# Substitutions in a minibinder directed at a Cytobacillus acyl carrier protein

The target was an acyl carrier protein from Cytobacillus, a member of a family that carries acyl chains during biosynthesis.

Target sequence: MEEKILEIIRGTLEDNESELNINSNLQELGLDSTNIVEILIECELIFDIDVLDNDLNLDDFNNVEDIINYIETLAT

Starting 93-residue minibinder: SRKFLLMKLLEAFRLYQELKRDNPGVSDEIIAIMKSGLRFAIRQLRDYLKAIKAAEEGGPPPPEVEPMFRFAKFILEFLIEFLKAMIEKYKNQ

Backbone model:
């Protein structure tokens, strides 16, 4: 799951040369709130989850790990 | 554009959360209807994003992309206005 989510995030990046790992800062990668929403939408399709099933707060997403943890919570 | 629709979806998300969080007297039925509308809007945007990504791989964008954008835009704008109206209605409790 983590690998697939990282693949989705990498597909959203304009620059594929940046190091991408769970500790990466979303803003430093150039990802804003619209990019985060786009990533969540892609994860919804791939993992057959409903991103609205929890109290989604986009302001809580600061690094890649935050996205991964949110998706894993929905899938489990 | 893609960014325009994503900003509209973000606005709809924030309005949905505001309705749900700030108005505990809102019926579960109304919340379910808004959630279903938001899920439908997400699906329309997702179909559009998939279509424009495929077009980039295959050359010039196909003509069906423009109707998909307009439909997603209409759905999102309608949902935003409906959420705003619901929030306003329940604020007067």
């Amino acid at each position: 799951m983590e690998e697939k989510i990282l693949e989705i995030i990498r597909g959203t990046l304009e620059d594929n040369e940046s190091e991408l790992n769970i500790n990466s800062n979303l803003q430093e990668l150039g990802l804003d709130s619209t990019n985060i929403v786009e990533i969540l939408i892609e994860c919804e399709l791939i993992f057959d989850i409903d991103v609205l099933d929890n109290d989604l707060n986009l302001d809580d997403f600061n690094n890649v790990e935050d996205i991964i943890n949110y998706i894993e919570t929905l899938a489990t | 554009s893609r960014k325009f629709l994503l900003m509209k979806l973000l606005e709809a998300f924030r309005l949905y959360q505001e309705l749900k969080r700030d108005n505990p007297g809102v019926s579960d039925e109304i919340i379910a209807i808004m959630k279903s509308g938001l899920r439908f809007a997400i699906r329309q945007l997702r179909d559009y994003l998939k279509a424009i990504k495929a077009a980039e791989e295959g050359g010039p964008p196909p003509p069906e992309v423009e109707p998909m954008f307009r439909f997603a835009k209409f759905i999102l704008e309608f949902l935003i206005e409906f959420l705003k109206a619901m929030i306003e209605k329940y604020k007067n409790q």

The target site combined hydrophobic residues (Val37, Ile41, Leu45, Leu52, Leu56, Leu58) with acidic ones (Asp32, Glu38, Glu44, Asp50, Asp53, Asp55, Asp59), spread over helices and loops. The binder faced it with helices 1 and 2. All structures and binding outcomes here were computed, not measured. Each step was compared with the working design, the best found up to that point.

## Step 1: K35N, R39Y, L45H

These helix 2 substitutions were strongly disfavored by the calculation. Binder Lys35 had formed salt bridges with target Asp50 and Asp53, and Arg39 with Asp50, while binder Leu45 grazed target Ile41. The variant could not be placed reliably. Removing positive charge beside an acidic loop was a plausible cause.

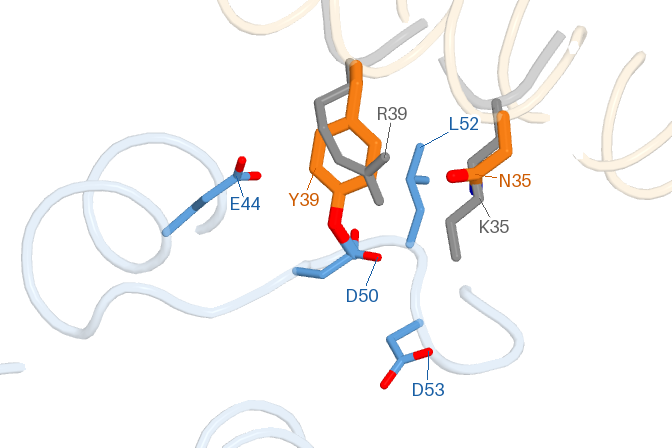
R39Y and K35N near target Asp50, Leu52 and Asp53, with old side chains gray, new ones orange and target residues blue. Throughout, dashed lines are the polar contacts of just the one model drawn; the description keeps to bonds found in a majority of the models.

## Step 2: K3R, M7Q, F13I

This helix 1 variant ranked higher and became the working design. Binder Arg3 kept the salt bridge to target Asp32 and added a hydrogen bond to Thr34. Gln7 packed against that threonine, which methionine had only brushed. Ile13 retained phenylalanine's contacts with target Leu52 and Leu56. Closer engagement of Thr34 may have helped, although no substitution was tested alone.

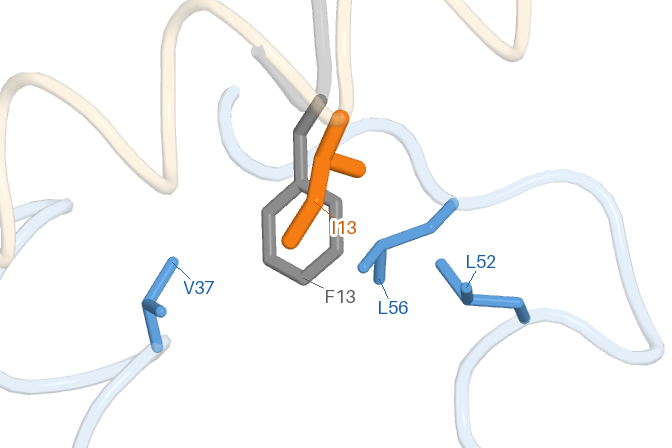
F13I with target Val37, Leu52 and Leu56.

## Step 3: L6I, Y16I

The pair was predicted to be tolerated, without advantage, and was not retained. In helix 1, Ile6 kept leucine's packing against target Thr34 and Glu38 and added Val37, while binder Leu10 lost target Leu58. Position 16 had no persistent target contact with either side chain.

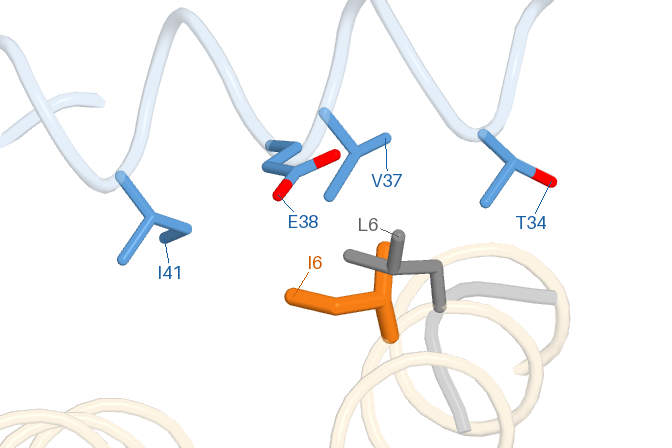
L6I with target Thr34, Val37, Glu38 and Ile41.

## Step 4: K35R, R39Y, L49F

Together these ranked far lower. Binder Arg35 paired with target Asp50 but lacked lysine's contacts with Asp53 and Leu52. Tyr39 packed against target Glu44 and Asp50 and hydrogen-bonded to the latter, replacing arginine's salt bridges to both. Phe49, further along helix 2, hardly reached the target. A hydrogen bond was probably a poor exchange for charge pairing.

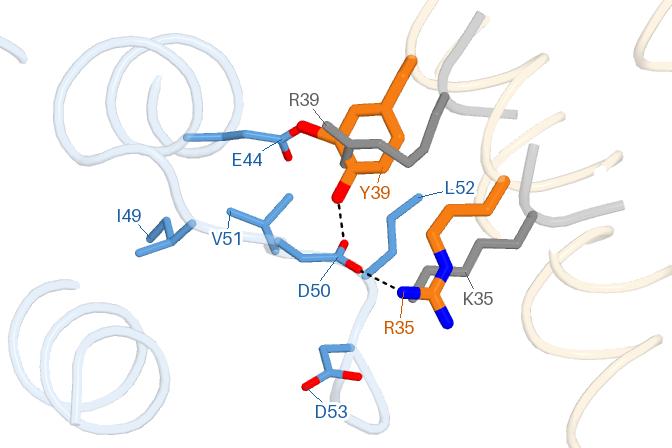
R39Y and K35R with target Glu44, Asp50, Leu52 and Asp53.

## Step 5: L6E, L38S, R46E

This combination was predicted to be severely damaging. Binder Leu6 had rested against target Thr34 and Glu38, Leu38 against Leu52, and Arg46 had paired with Glu44. No dependable complex emerged for the variant. The new glutamates would likely face target carboxylates, and serine offers little hydrophobic surface.

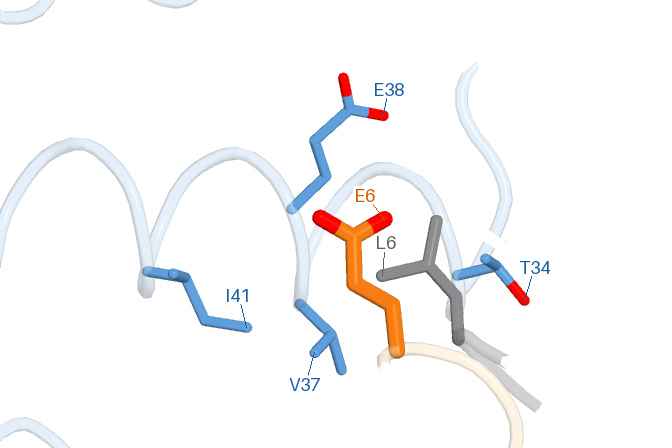
L6E with target Thr34, Val37, Glu38 and Ile41.

## Step 6: L10I, K20E, R39M

The calculation strongly disfavored this set. Binder Leu10 had contacted target Ser33, Val37 and Leu58, Lys20 had skimmed Leu52, and Arg39 had paired with Glu44 and Asp50. The variant's binding mode was uncertain. Losing two positive charges and adding a negative one probably suited this acidic surface poorly.

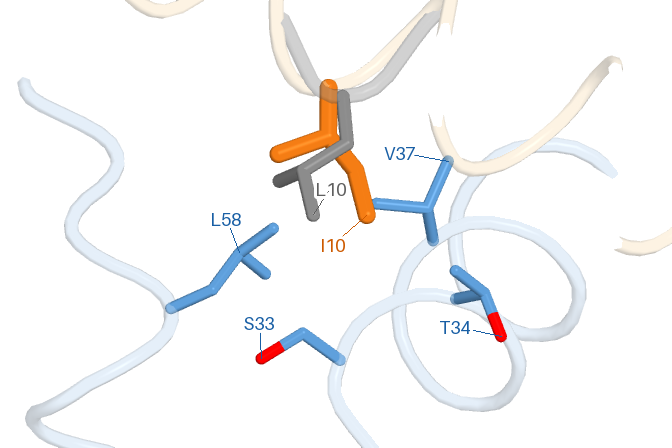
L10I, laid onto the earlier design's pose, with target Ser33, Thr34, Val37 and Leu58.

## Step 7: L10A, I42R

This pair was favored and was carried forward. In helix 2, Arg42 preserved isoleucine's packing against target Ile41 and Leu52 and added salt bridges to Glu44 and Asp50. Arginine's aliphatic stem and charged tip appeared to match this mixed patch. Binder Ala10 still touched target Ser33 and Val37, while Ile13 took over the contact with Leu58.

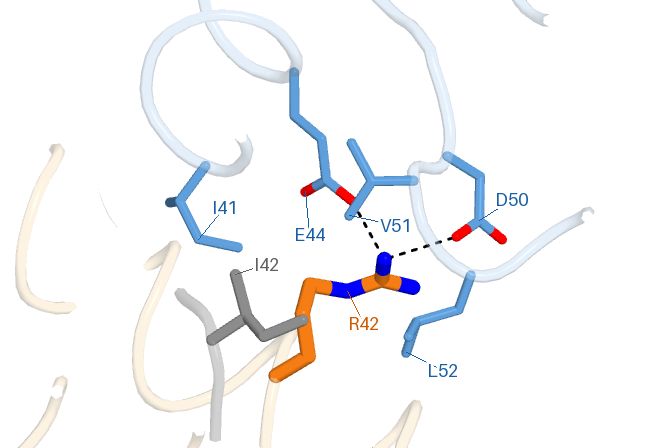
I42R with target Ile41, Glu44, Asp50 and Leu52.

## Step 8: A10Y, I13L

With these helix 1 substitutions, the design ranked lower. Binder Tyr10 added target Leu58 to alanine's contacts, and Leu13 kept Leu56 and Leu58. However, binder Leu38 and Arg42 both lost their packing against target Leu52, suggesting that extra bulk had shifted the fit.

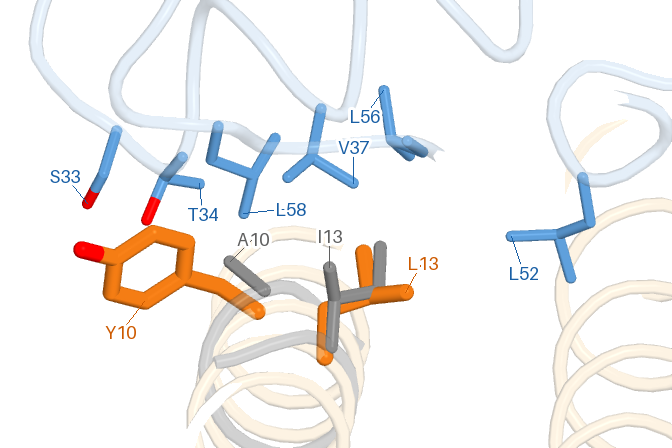
A10Y and I13L with target Ser33, Val37, Leu56 and Leu58.

## Step 9: R3K, A10G, I13V

These three were heavily disfavored. Binder Lys3 paired with target Glu38 instead of Asp32, and Arg2 lost its bridge to Glu38. Gly10 made only glancing contact, and Val13 left target Leu56 and Leu58 for Val37. The smaller side chains may have let helix 1 slip, and glycine also tends to destabilize helices.

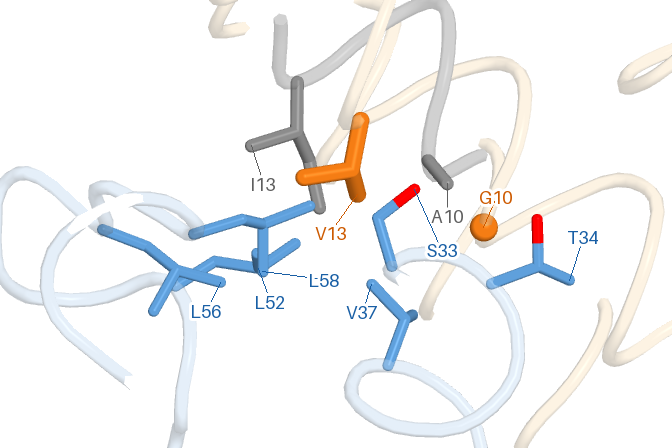
I13V and A10G with target Ser33, Val37, Leu56 and Leu58.

## Step 10: A10V, R39Y

A much lower ranking followed these two substitutions. Binder Val10 extended alanine's contacts to target Thr34 and Leu58, while Ile13 lost Leu58. Tyr39 hydrogen-bonded to target Asp50, but arginine's salt bridges to Asp50 and Asp53 were gone. As in step 4, the lost charge was a likely contributor.

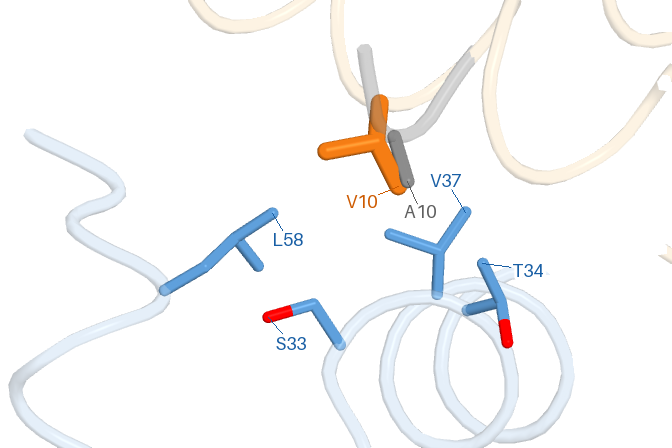
A10V with target Ser33, Thr34, Val37 and Leu58.

## Step 11: R14H, K53R

This pair left the ranking essentially unchanged and was not adopted. In helix 1, His14 exchanged arginine's salt bridge with target Asp59 for a hydrogen bond to Ser33 and stayed against Leu58, which may have compensated. Binder position 53, in helix 2, remained marginal to the interface.

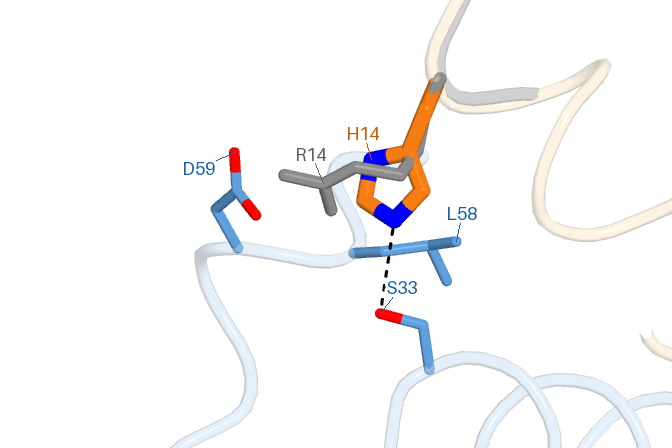
R14H with target Ser33, Leu58 and Asp59.

## Step 12: Q17N, R46K

The calculation favored this variant, which became the working design. Binder Lys46 kept arginine's salt bridge to target Glu44 and its contact with Leu45, and also packed against Ile41 and Glu44. In helix 1, Asn17 retained the hydrogen bond to the target Leu56 backbone but gave up glutamine's packing. The flexible lysine may have fitted the target helix more closely.

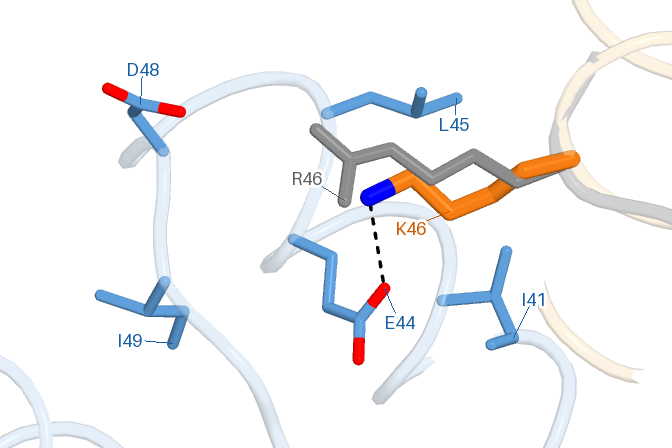
R46K with target Ile41, Glu44 and Leu45.

## Step 13: L9Q, R42W, K46N

These substitutions were predicted to be damaging. Binder Trp42 spread over a wider surface, including target Val37, Leu40 and Val51, but lost the salt bridges to Glu44 and Asp50. Asn46 offered target Glu44 a hydrogen bond in place of lysine's charge, and Gln9, in helix 1, lost target Ile41. Broader packing apparently did not offset these losses.

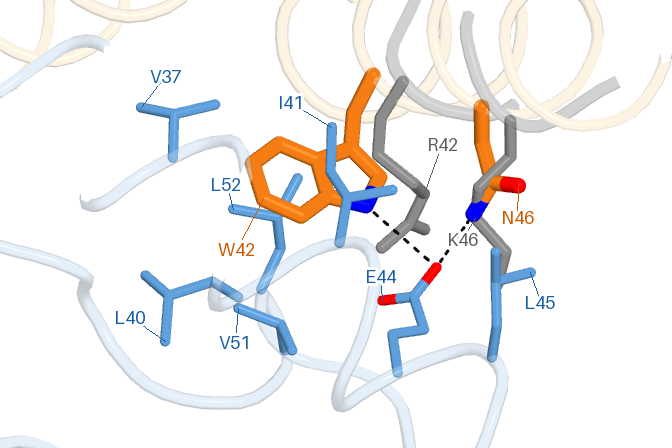
R42W and K46N with target Val37, Leu40, Ile41, Glu44 and Leu45.

## Step 14: F4I, L9M, R43D

This set ranked higher and was kept. Binder Met9 held target Val37 but released Ile41, which binder Leu45 and Leu49 now packed against. Positions 4 and 43, in helices 1 and 2, made no lasting target contact before or after. The contacts did not clearly explain the gain.

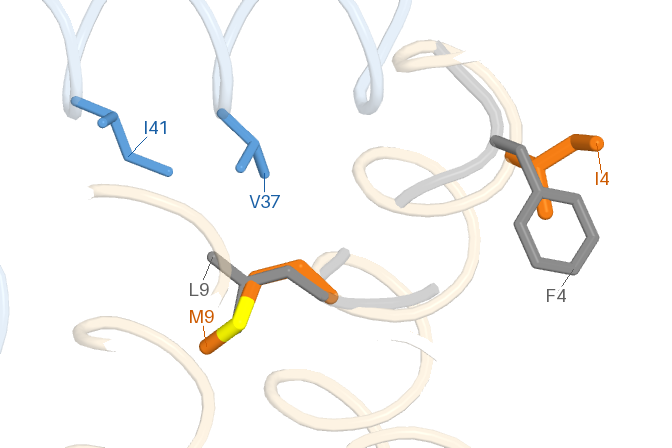
L9M and F4I, with target Val37 and Ile41.

## Step 15: R14G, L38Y, R39L

The predicted damage from this combination was large. Binder Gly14 lost arginine's interactions with target Ser33 and Asp59. Leu39 touched target Asp53 but could not replace the salt bridges to Asp50 and Asp53. Tyr38 stayed against target Leu52 and added a hydrogen bond to its backbone, which seemingly fell short of compensating for both arginines.

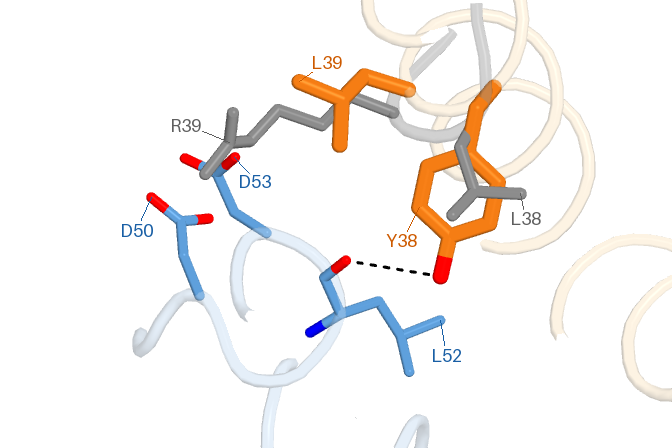
R39L and L38Y with target Asp50, Leu52 and Asp53.

## Step 16: L6F, N23Y, L49M

These were predicted to be advantageous and entered the working design. Binder Phe6 kept target Glu38 and traded Thr34 and Val37 for Ile41. Met49 extended leucine's contact with target Ile41 to Glu42 and Leu45. Tyr23, in a binder loop, stayed clear of the target, as asparagine had. Fuller coverage around Ile41 was a plausible benefit.

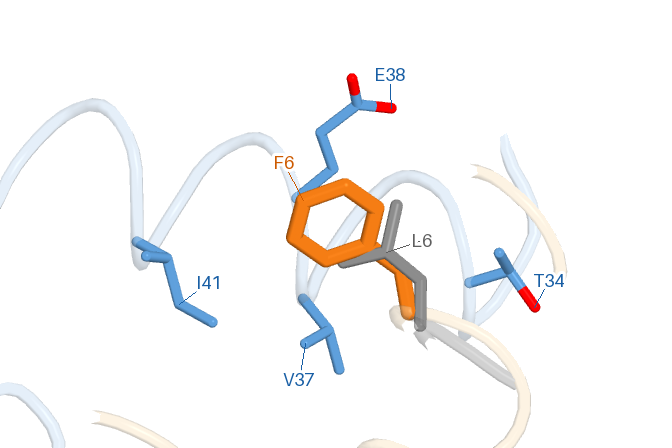
L6F with target Thr34, Val37, Glu38 and Ile41.

## Step 17: K35R, R42I

The calculation was indifferent to this pair, so the working design stood. Binder Arg35 reproduced lysine's packing and backbone hydrogen bond at target Leu52. Ile42 kept target Ile41 and Leu52 without arginine's salt bridges, while binder Arg39 switched from Asp53 to Glu44, perhaps compensating. Charge at position 42 thus appeared dispensable here.

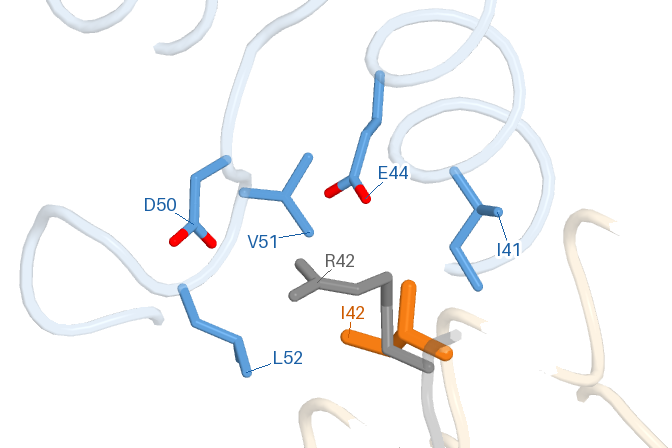
R42I with target Ile41, Glu44, Asp50 and Leu52.

## Step 18: R2P, R42D, L45A

This variant ranked lower. Binder Asp42 placed a negative charge beside target Glu44 and Asp50, arginine's former partners, and Lys46 lost its bridge to Glu44. Pro2, in helix 1, gave up the salt bridge to target Glu38, and Ala45 scarcely reached Ile41. Repulsion and reduced packing probably both contributed.

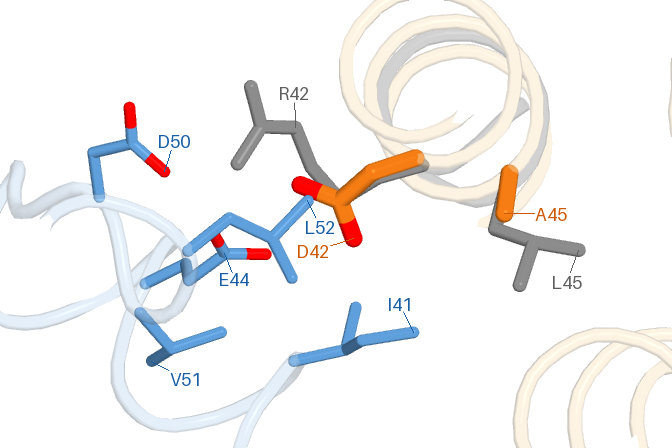
R42D and L45A with target Ile41, Glu44, Asp50 and Leu52.

## Step 19: R3H, N17H, K20A

These helix 1 substitutions were tolerated, ranking about level, and were not retained. Binder His3 kept target Thr34 but lost the Asp32 salt bridge, and Ala20 lost the bridge to Asp55. His17 packed against target Asn57 instead of hydrogen-bonding to the Leu56 backbone. These polar contacts seemed to matter little, or were offset by new packing elsewhere.

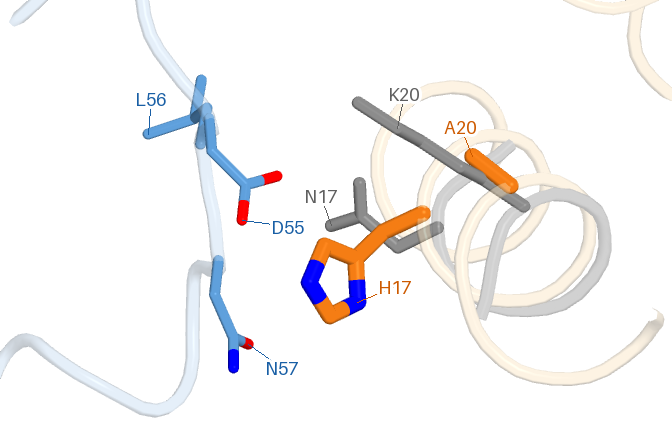
N17H and K20A with target Asp55, Leu56 and Asn57.

## The resulting design and the target's preferences

The best design came from step 16 and combined the substitutions retained in steps 2, 7, 12, 14 and 16. It ranked far above the start, with a confidently predicted interface.

Final sequence: SRRILFQKMAEAIRLYNELKRDYPGVSDEIIAIMKSGLRFARDQLKDYMKAIKAAEEGGPPPPEVEPMFRFAKFILEFLIEFLKAMIEKYKNQ

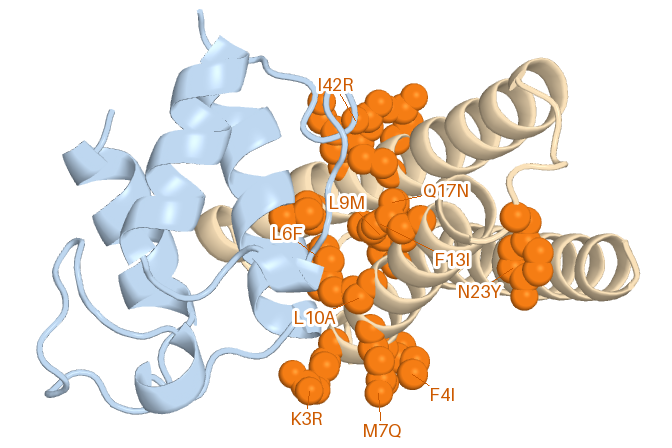
The final complex, with the target pale blue, the binder pale orange and side chains differing from the start as orange spheres.

The predictions favored hydrophobic packing bordered by positive charge, although substitutions were always grouped and individual roles remained inferences. On binder helix 1, they favored a hydrophobic residue at position 6 near target Ile41, methionine or leucine at 9 against Val37, alanine at 10 against Ser33, and isoleucine at 13 against Leu56 and Leu58. On helix 2, they favored Leu45 and Met49 over target Ile41, lysine or arginine at 35 beside Leu52, arginine or isoleucine at 42, and Lys46 opposite Glu44.

The most consistent preference was for binder Arg39 facing target Asp50, since every variant replacing it ranked far lower. Salt bridges from binder positions 3, 14 and 20 appeared more negotiable. The predictions argued against acidic residues at binder positions 6, 42 and 46, glycine at 10 or 14, and bulk that added contacts at the expense of neighboring packing or charge pairs.